A binder for the addiction module toxin from Nitrospira has to satisfy a chemically mixed surface. The site combines hydrophobic side chains on β-strands, the proline-bearing start of a helix, and charged groups of both signs. The problem is to cover the nonpolar patches while giving the neighboring charges suitable partners, here with a minibinder of 94 residues.

Target sequence: MSYSVLLAPPAERQLRSFPSVIQKRLVKRIKALQNDPRSPGVKKLAGKDDLYRIREGDYRIIYMIRNTDLVILILKIGDRKEVYR

Starting binder sequence: MIYIEMEPEVENDEEIRRELEDRLRRFREGNRSRLNALALSYALYRILRRNPSVKKIIFRIHFPNGEVKEIDLSEFSSNEEAWDTLQKIFGDVQ

The two are predicted to dock like this:
């Protein structure tokens, strides 16, 4: 059983702004979440909600898991080394 | 906690009607935070956009302060408009 993955519009815009090689790597990592949303290397962020962070190279992906809906919502994608909005 | 009532209008597609109702039921039974309400609402909007049989989804949203807002998820013209509006309704969630 796999999750549905949705990108929030801010995350989608960030993804499209990266070079194509980076986009392909990030898309591959995001697709892997559908089968293993809590894989090794995932960090659960503090707070009330089920927010998580994974890394892919110099990039971080922040997402939430909704077990009840079987949805993974990608909230932000950013380069750790640069100012990120 | 956020409470949501939903009035879906679905033509001849019992599978998708059941999916919409199951997702709302699971939200009601789970963590009804502002972030989870935002995520549910955007997910249902995306289902509406992908499935012509879903004509309308009207939400009536009850906030802890007693405020009630009504919104028709079918009236958004783009994914960005939907997200921006839903973020305003549920508040900034990060």

All structures and binding outcomes described here are computational estimates, and none has been measured.

In the starting model, the binder's second helix lies across the target's strands: Leu35 meets target Leu51 and Met64, Ala39 meets Met64 and Arg66, and Asn36 hydrogen bonds to Arg66. From the binder's third helix, Trp83 rests on target Ala8, Pro9, Pro10, Leu73 and Leu75, while Glu80 forms a salt bridge with target Arg13. Each design is made from the best one so far, called the reference, and compared with it.

## Design 1

Following A43I, the binder–target complex shows greatly improved predicted binding. In the binder's second helix, Ala43 only grazes target Leu6, whereas Ile43 packs against target Arg66, Asp69 and Val71. The larger, branched side chain probably fills space that a methyl group leaves empty, reaching the valine and the nonpolar portions of the two charged residues. A43I is carried forward, and this design becomes the reference.

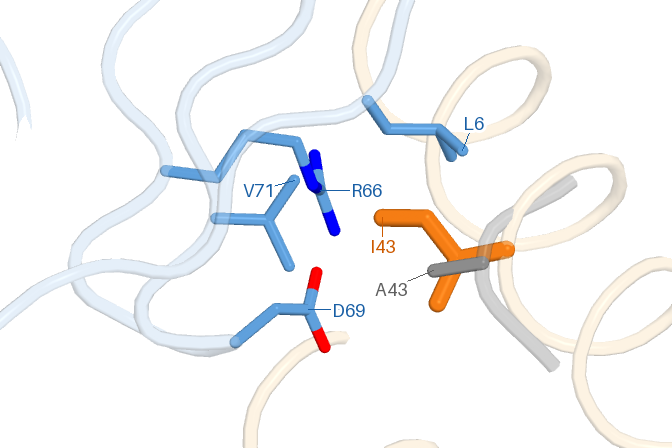
A43I with target Leu6, Arg66, Asp69 and Val71, showing the old side chain in gray, the new one in orange and target residues in blue. These views use one predicted model apiece and draw its polar contacts as dashes; the discussion ignores those that don't recur across predictions.

## Design 2

This design combines R23L, F27W and E80D, and the predicted verdict is a large loss. Arg23, in the binder's first helix, forms a salt bridge with target Asp69 and a hydrogen bond to its backbone. Leu23 still touches Asp69 but can supply neither polar interaction, and binder Ile43 also loses contact with that residue. Binder Asp80 keeps the salt bridge to target Arg13 but gives up packing against Pro9 and Arg13. Neither side chain at binder position 27 engages the target steadily. Losing the arginine is a plausible cause, although it is not isolated here. The edits are discarded.

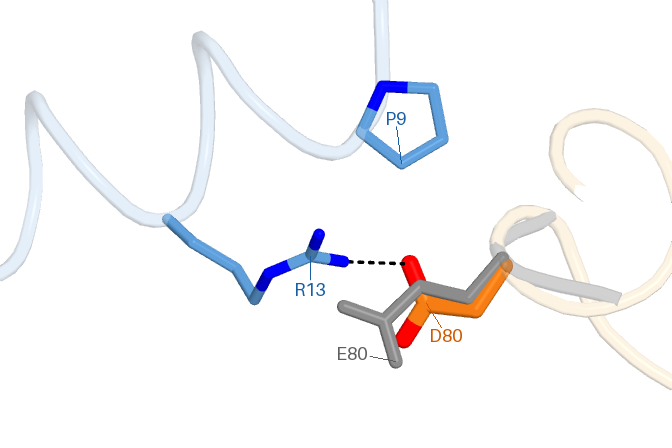
E80D beside target Pro9 and Arg13.

## Design 3

For the binder carrying E75K, the predicted association with the target is on par with the reference. Position 75 lies in a binder loop and has no lasting target contact as either glutamate or lysine, which may explain why even a charge reversal is tolerated. The edit is not retained.

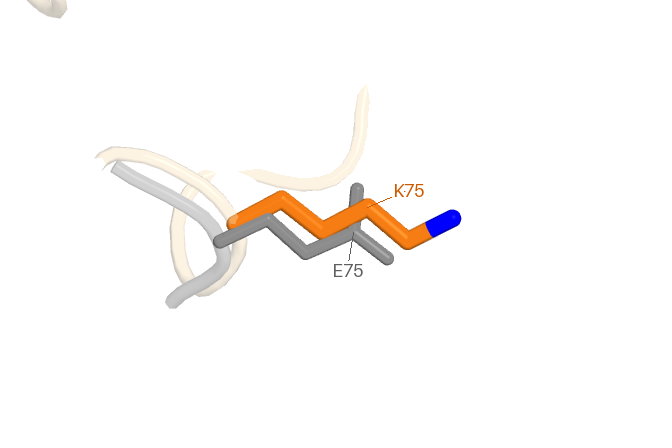
E75K, with no target residue near enough to be drawn.

## Design 4

The predicted affinity of the A39Y, Y42I, W83V variant decreases sharply. No reliable binding arrangement emerges, so only the former contacts can be examined. Binder Ala39 sits against target Met64 and Arg66, Tyr42 covers target Leu6 and Pro9, and Trp83 spans the patch from target Ala8 to Pro10 together with Leu73 and Leu75. Replacing both aromatic rings with smaller aliphatic groups probably strips away much of this coverage, while tyrosine adds bulk at position 39. The contributions cannot be separated, and the reference stands.

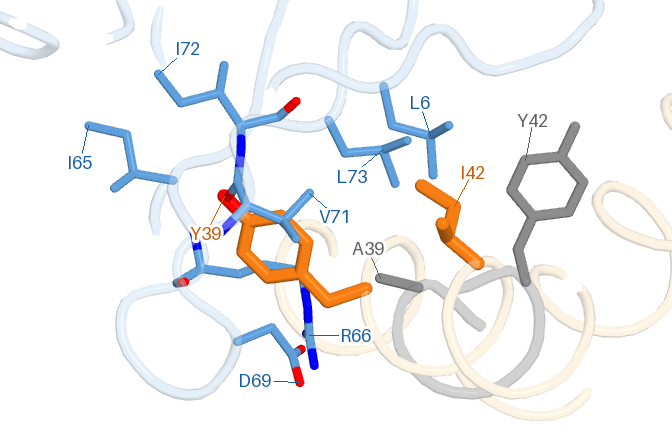
A39Y and Y42I superimposed on the reference pose, near target residues including Leu6, Arg66, Val71 and Leu73.

## Design 5

Following L44R, the complex shows severely impaired predicted binding, and the binder cannot be placed with confidence. Leu44 belongs to the binder's second helix but makes no steady contact with the target, so direct contacts do not explain the result. One possibility is that the leucine supports the binder's own fold, and that a charged replacement disturbs the helix carrying much of the interface. Leu44 is kept.

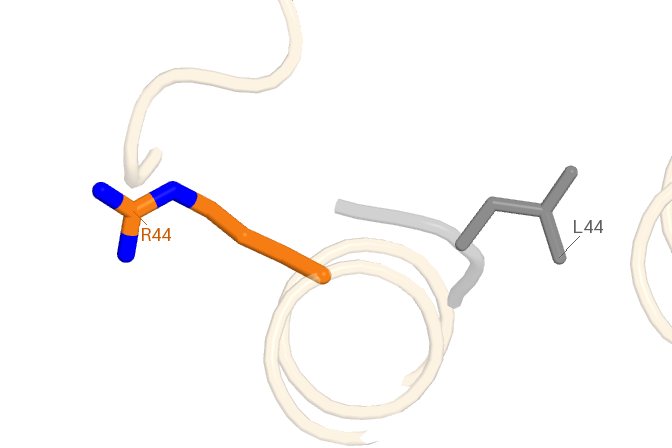
L44R superimposed on the reference pose, with no target residue close enough to appear.

## Design 6

The edits here are L35I, Y42E and E80R. The computed verdict is a large loss, with no dependable model of the complex. In the reference, binder Leu35 packs against target Asp49, Leu51 and Met64, and isoleucine would present a different shape to them. Y42E replaces the ring over target Leu6 and Pro9 with a carboxylate, while E80R puts a positive charge where the binder had paired with target Arg13. Any of these could contribute, and none is carried forward.

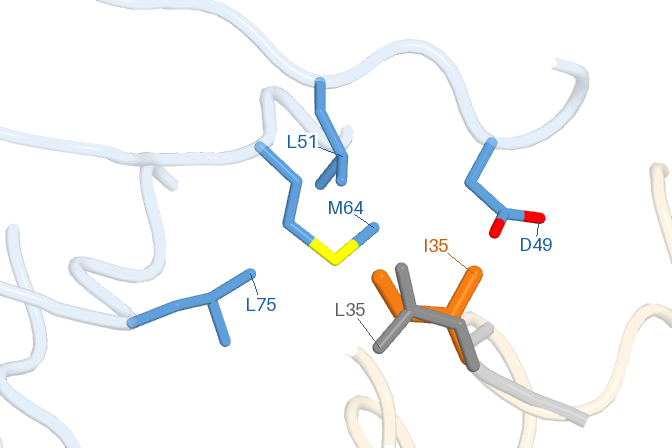
L35I with target Asp49, Leu51, Met64 and Leu75.

## Design 7

For the binder carrying R26K, the modeled association is comparable to that of the reference. Arg26, in the binder's first helix, packs against target Thr68 and hydrogen bonds to its backbone. Lys26 preserves the packing and the positive charge but loses the hydrogen bond, which therefore appears dispensable in this setting. The reference keeps Arg26.

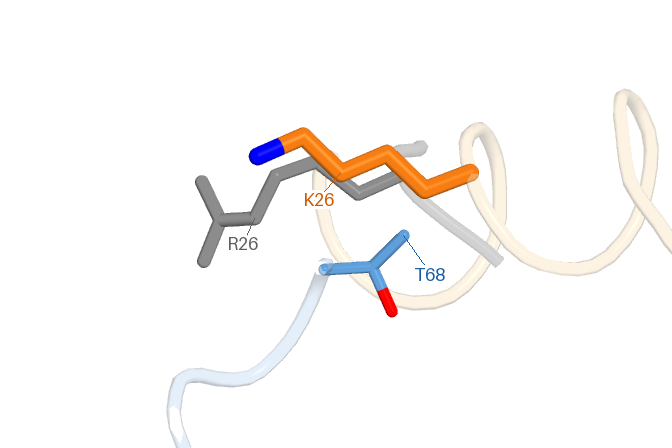
R26K next to target Thr68.

## Design 8

The N36T, A39L, Y42D variant's predicted affinity falls steeply, and its placement on the target is uncertain. All three edits lie in the binder's second helix. Asn36 normally hydrogen bonds to target Arg66 through both side chain and backbone, and the shorter threonine may not reproduce that geometry. Leucine enlarges position 39 beside target Met64 and Arg66, and aspartate is a poor chemical match for target Leu6 and Pro9. Every design that replaces binder Tyr42 so far fares badly, but always alongside other edits. These edits are dropped.

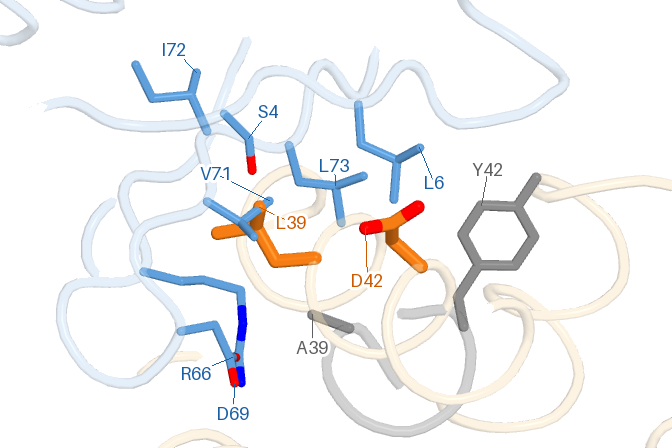
A39L and Y42D overlaid on the reference pose, with nearby target residues including Leu6, Arg66, Val71 and Leu73.

## Design 9

Following L48M, E80D and T85A, predicted binding is strongly impaired, and no convincing pose is found. Binder Leu48, in the second helix, and Thr85, in the third, have no persistent target contacts. Only Glu80 engages the target, at Pro9 and Arg13, and its replacement keeps the negative charge. The contacts offer little explanation for so large an effect, although altered packing within the binder is possible. The reference is unchanged.

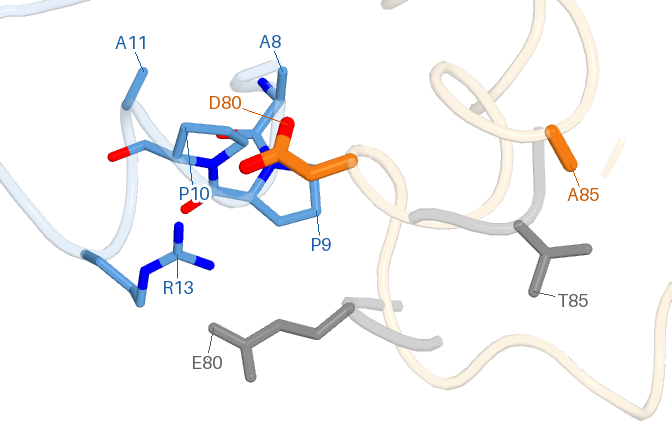
E80D and T85A overlaid on the reference pose, near target Ala8, Pro9, Pro10, Ala11 and Arg13.

## Design 10

This design introduces N31P, I43W and R46F. The predicted verdict is a large loss, and the binding geometry is unresolved. Binder Asn31 lies in a loop that brushes target Lys48 and Asp49, and proline would constrain its backbone. Tryptophan may be too large for the space that binder Ile43 occupies among target Arg66, Asp69 and Val71. Phenylalanine replaces the flexible, charged Arg46 that rests on target Leu6. No single edit can be blamed, and all are discarded.

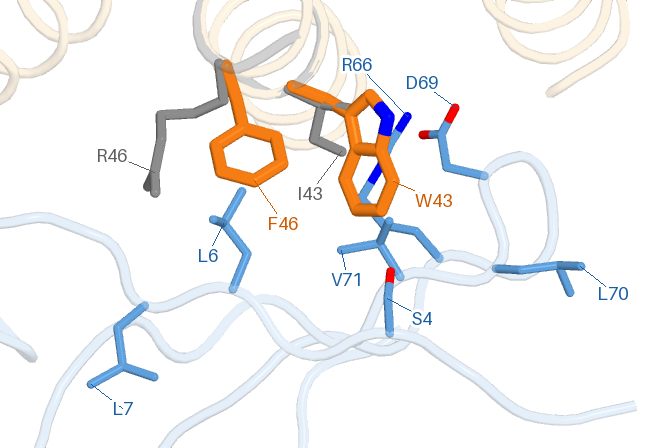
I43W and R46F superimposed on the reference pose, near target residues including Leu6, Arg66, Asp69 and Val71.

## Design 11

For the binder carrying N31F, L35Y and E80R, association is predicted to be disfavored relative to the reference. Binder Phe31 gains packing against target Lys48, while Tyr35 keeps the leucine's contacts with target Asp49 and Leu51 but loses Met64. Binder Arg80 still touches target Arg13, but it no longer covers Pro9, and the salt bridge gives way to two closely spaced positive charges. Repulsion and reduced hydrophobic coverage plausibly outweigh the new contact. The edits are not kept.

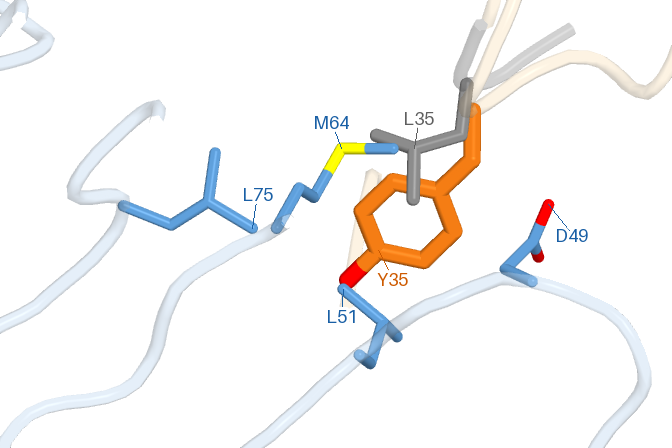
L35Y with target Asp49, Leu51, Met64 and Leu75.

## Design 12

The computed affinity of the R23D, N31K, L40I variant decreases greatly. The binder shifts on the target, and Asp23 pairs with target Arg66 in place of the original pairing of Arg23 with target Asp69. Binder Lys31 finds no steady partner, and position 40 trades slight contact with target Arg66 and Asp69 for slight contact with Met64. Binder Tyr42 gains target Leu73, but Arg26 lets go of target Thr68, and Asn36 loses a hydrogen bond to Arg66. The charge reversal may drive this rearrangement, consistent with the role suggested for Arg23 by design 2. The reference stands.

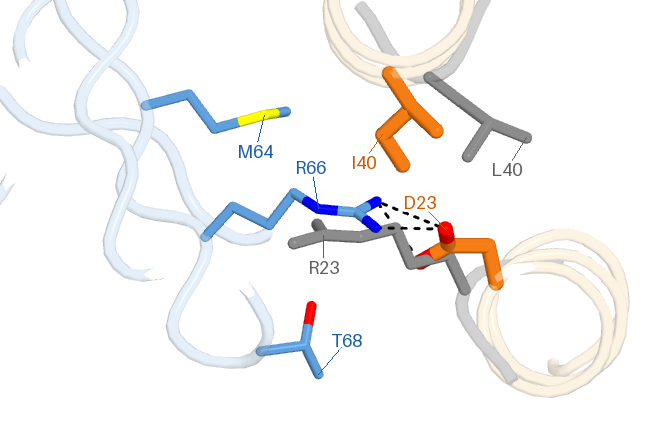
R23D and L40I, with the previous binder overlaid on the new pose, beside target Met64, Arg66 and Thr68.

## Design 13

Following E9V, the complex shows essentially unchanged predicted binding. Neither glutamate nor valine at this position in the binder's first strand contacts the target consistently, so the added hydrophobic group apparently has nothing to contribute to the interface. The edit is not adopted.

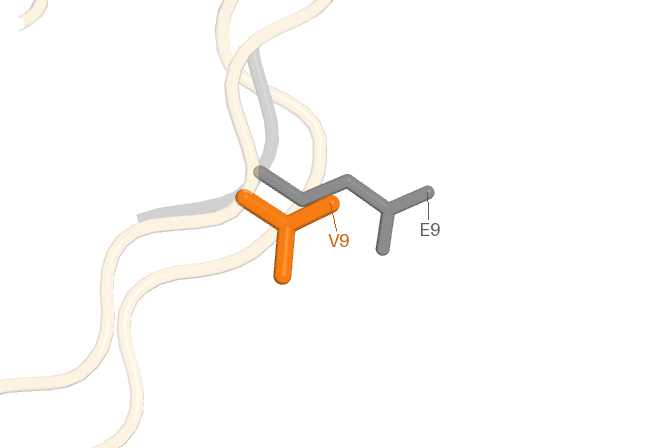
E9V, with no target residue within drawing range.

## Design 14

Here S33G, A39W and L40E are combined, and the predicted verdict is a loss. Gly33, in a binder loop, cannot make the serine's hydrogen bond to target Asp49. Binder Trp39 keeps target Met64, leaves Arg66 and reaches Leu51, Leu73 and Leu75. Binder Glu40 forms a salt bridge with target Arg66, and Arg26 gains one with target Asp69. However, binder Leu35 loses its packing against target Asp49, Leu51 and Met64. The indole may displace the leucine from their shared patch, so that the new contacts come at the expense of established ones. None of the edits is retained.

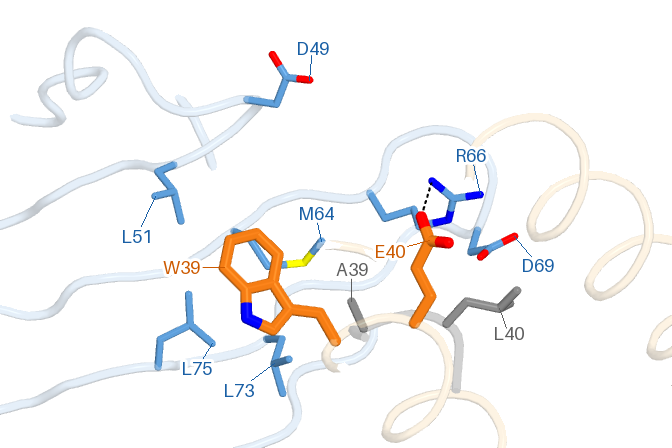
A39W and L40E among target residues including Leu51, Met64, Arg66, Leu73 and Leu75.

## Design 15

For the binder carrying M1D, E19S and Q87E, the predicted association is favored over the reference. The edits lie at the binder's N terminus, in its first helix and in its third helix, respectively, and none of these positions steadily touches the target before or after. The contacts therefore do not account for the gain. Effects on the binder's fold or on long-range electrostatics are conceivable, but no edit can be credited individually. All three are carried forward in the new reference.

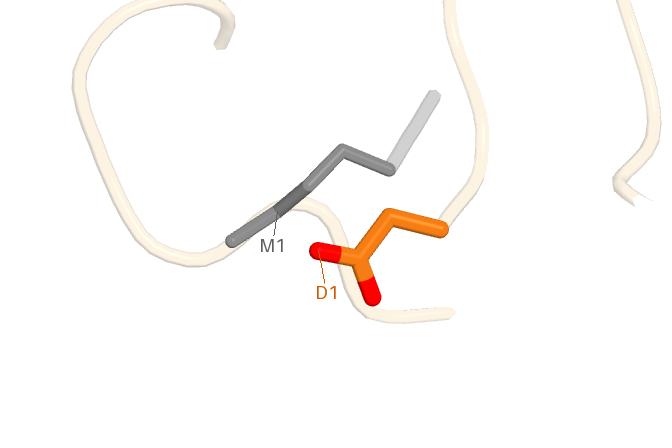
M1D, with no target residue near enough to be shown.

## Design 16

The R26K, I58V, E80D variant's predicted affinity is maintained. Binder Lys26 again keeps contact with target Thr68 without the backbone hydrogen bond, and position 58, in the binder's second strand, remains without a steady target contact. Binder Asp80 loses packing against target Pro9 but preserves the salt bridge with Arg13. Charge thus seems to matter more than length at position 80, which suggests that the losses in designs 2 and 9 owe more to the accompanying edits. The reference is retained.

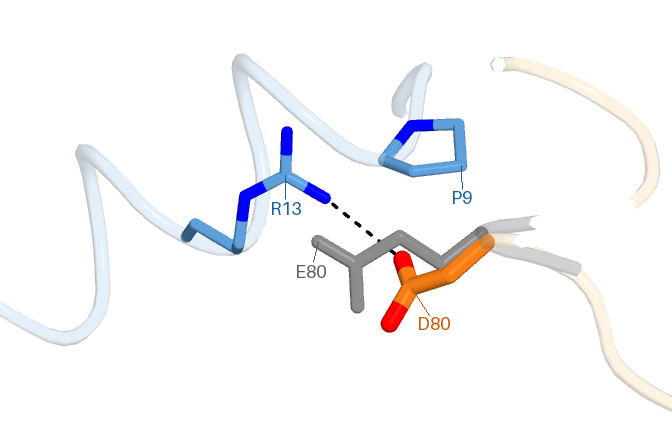
E80D alongside target Pro9 and Arg13.

## The resulting complex

The best design overall is design 15, which carries M1D, E19S, A43I and Q87E. It is predicted to bind far better than the starting design, and its interface is modeled with confidence.

Final binder sequence: DIYIEMEPEVENDEEIRRSLEDRLRRFREGNRSRLNALALSYILYRILRRNPSVKKIIFRIHFPNGEVKEIDLSEFSSNEEAWDTLEKIFGDVQ

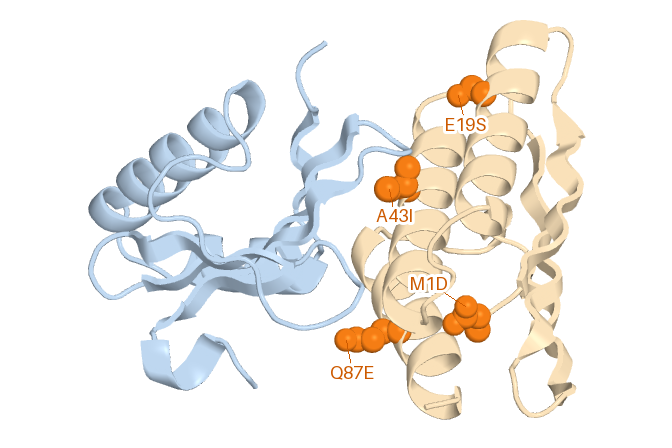
The whole final complex, with the target in pale blue, the binder in pale orange and side chains that differ from the start as orange spheres.

## What the target asks of a binder

The predictions favor a hydrophobic helical face over the target's strands. The clearest gain comes from a medium-sized, branched side chain at binder position 43, against target Arg66, Asp69 and Val71. The favored designs also keep Leu35 on target Leu51 and Met64, a small residue at 39, Tyr42 over target Leu6 and Pro9, Arg46 on Leu6, and Trp83 across the target's prolines, Leu73 and Leu75. These latter preferences rest on combined edits and are less certain.

Around that core, the models favor arginine at binder position 23 for target Asp69, an acidic residue at 80 for target Arg13, and either arginine or lysine at 26 for target Thr68. In the final model, binder Asn31 and Ser33 hydrogen bond to target Asp49, Asn31 also to the Lys48 backbone, and Asn36 to target Arg66.

The predictions disfavor designs that place a positive charge opposite target Arg13, remove binder Arg23, replace the aromatic residues at 42 or 83, or add bulk at 39. Positions without target contacts also need care: binder positions 9 and 75 tolerate the edits tried, but arginine in place of Leu44 is enough to cause a large predicted loss.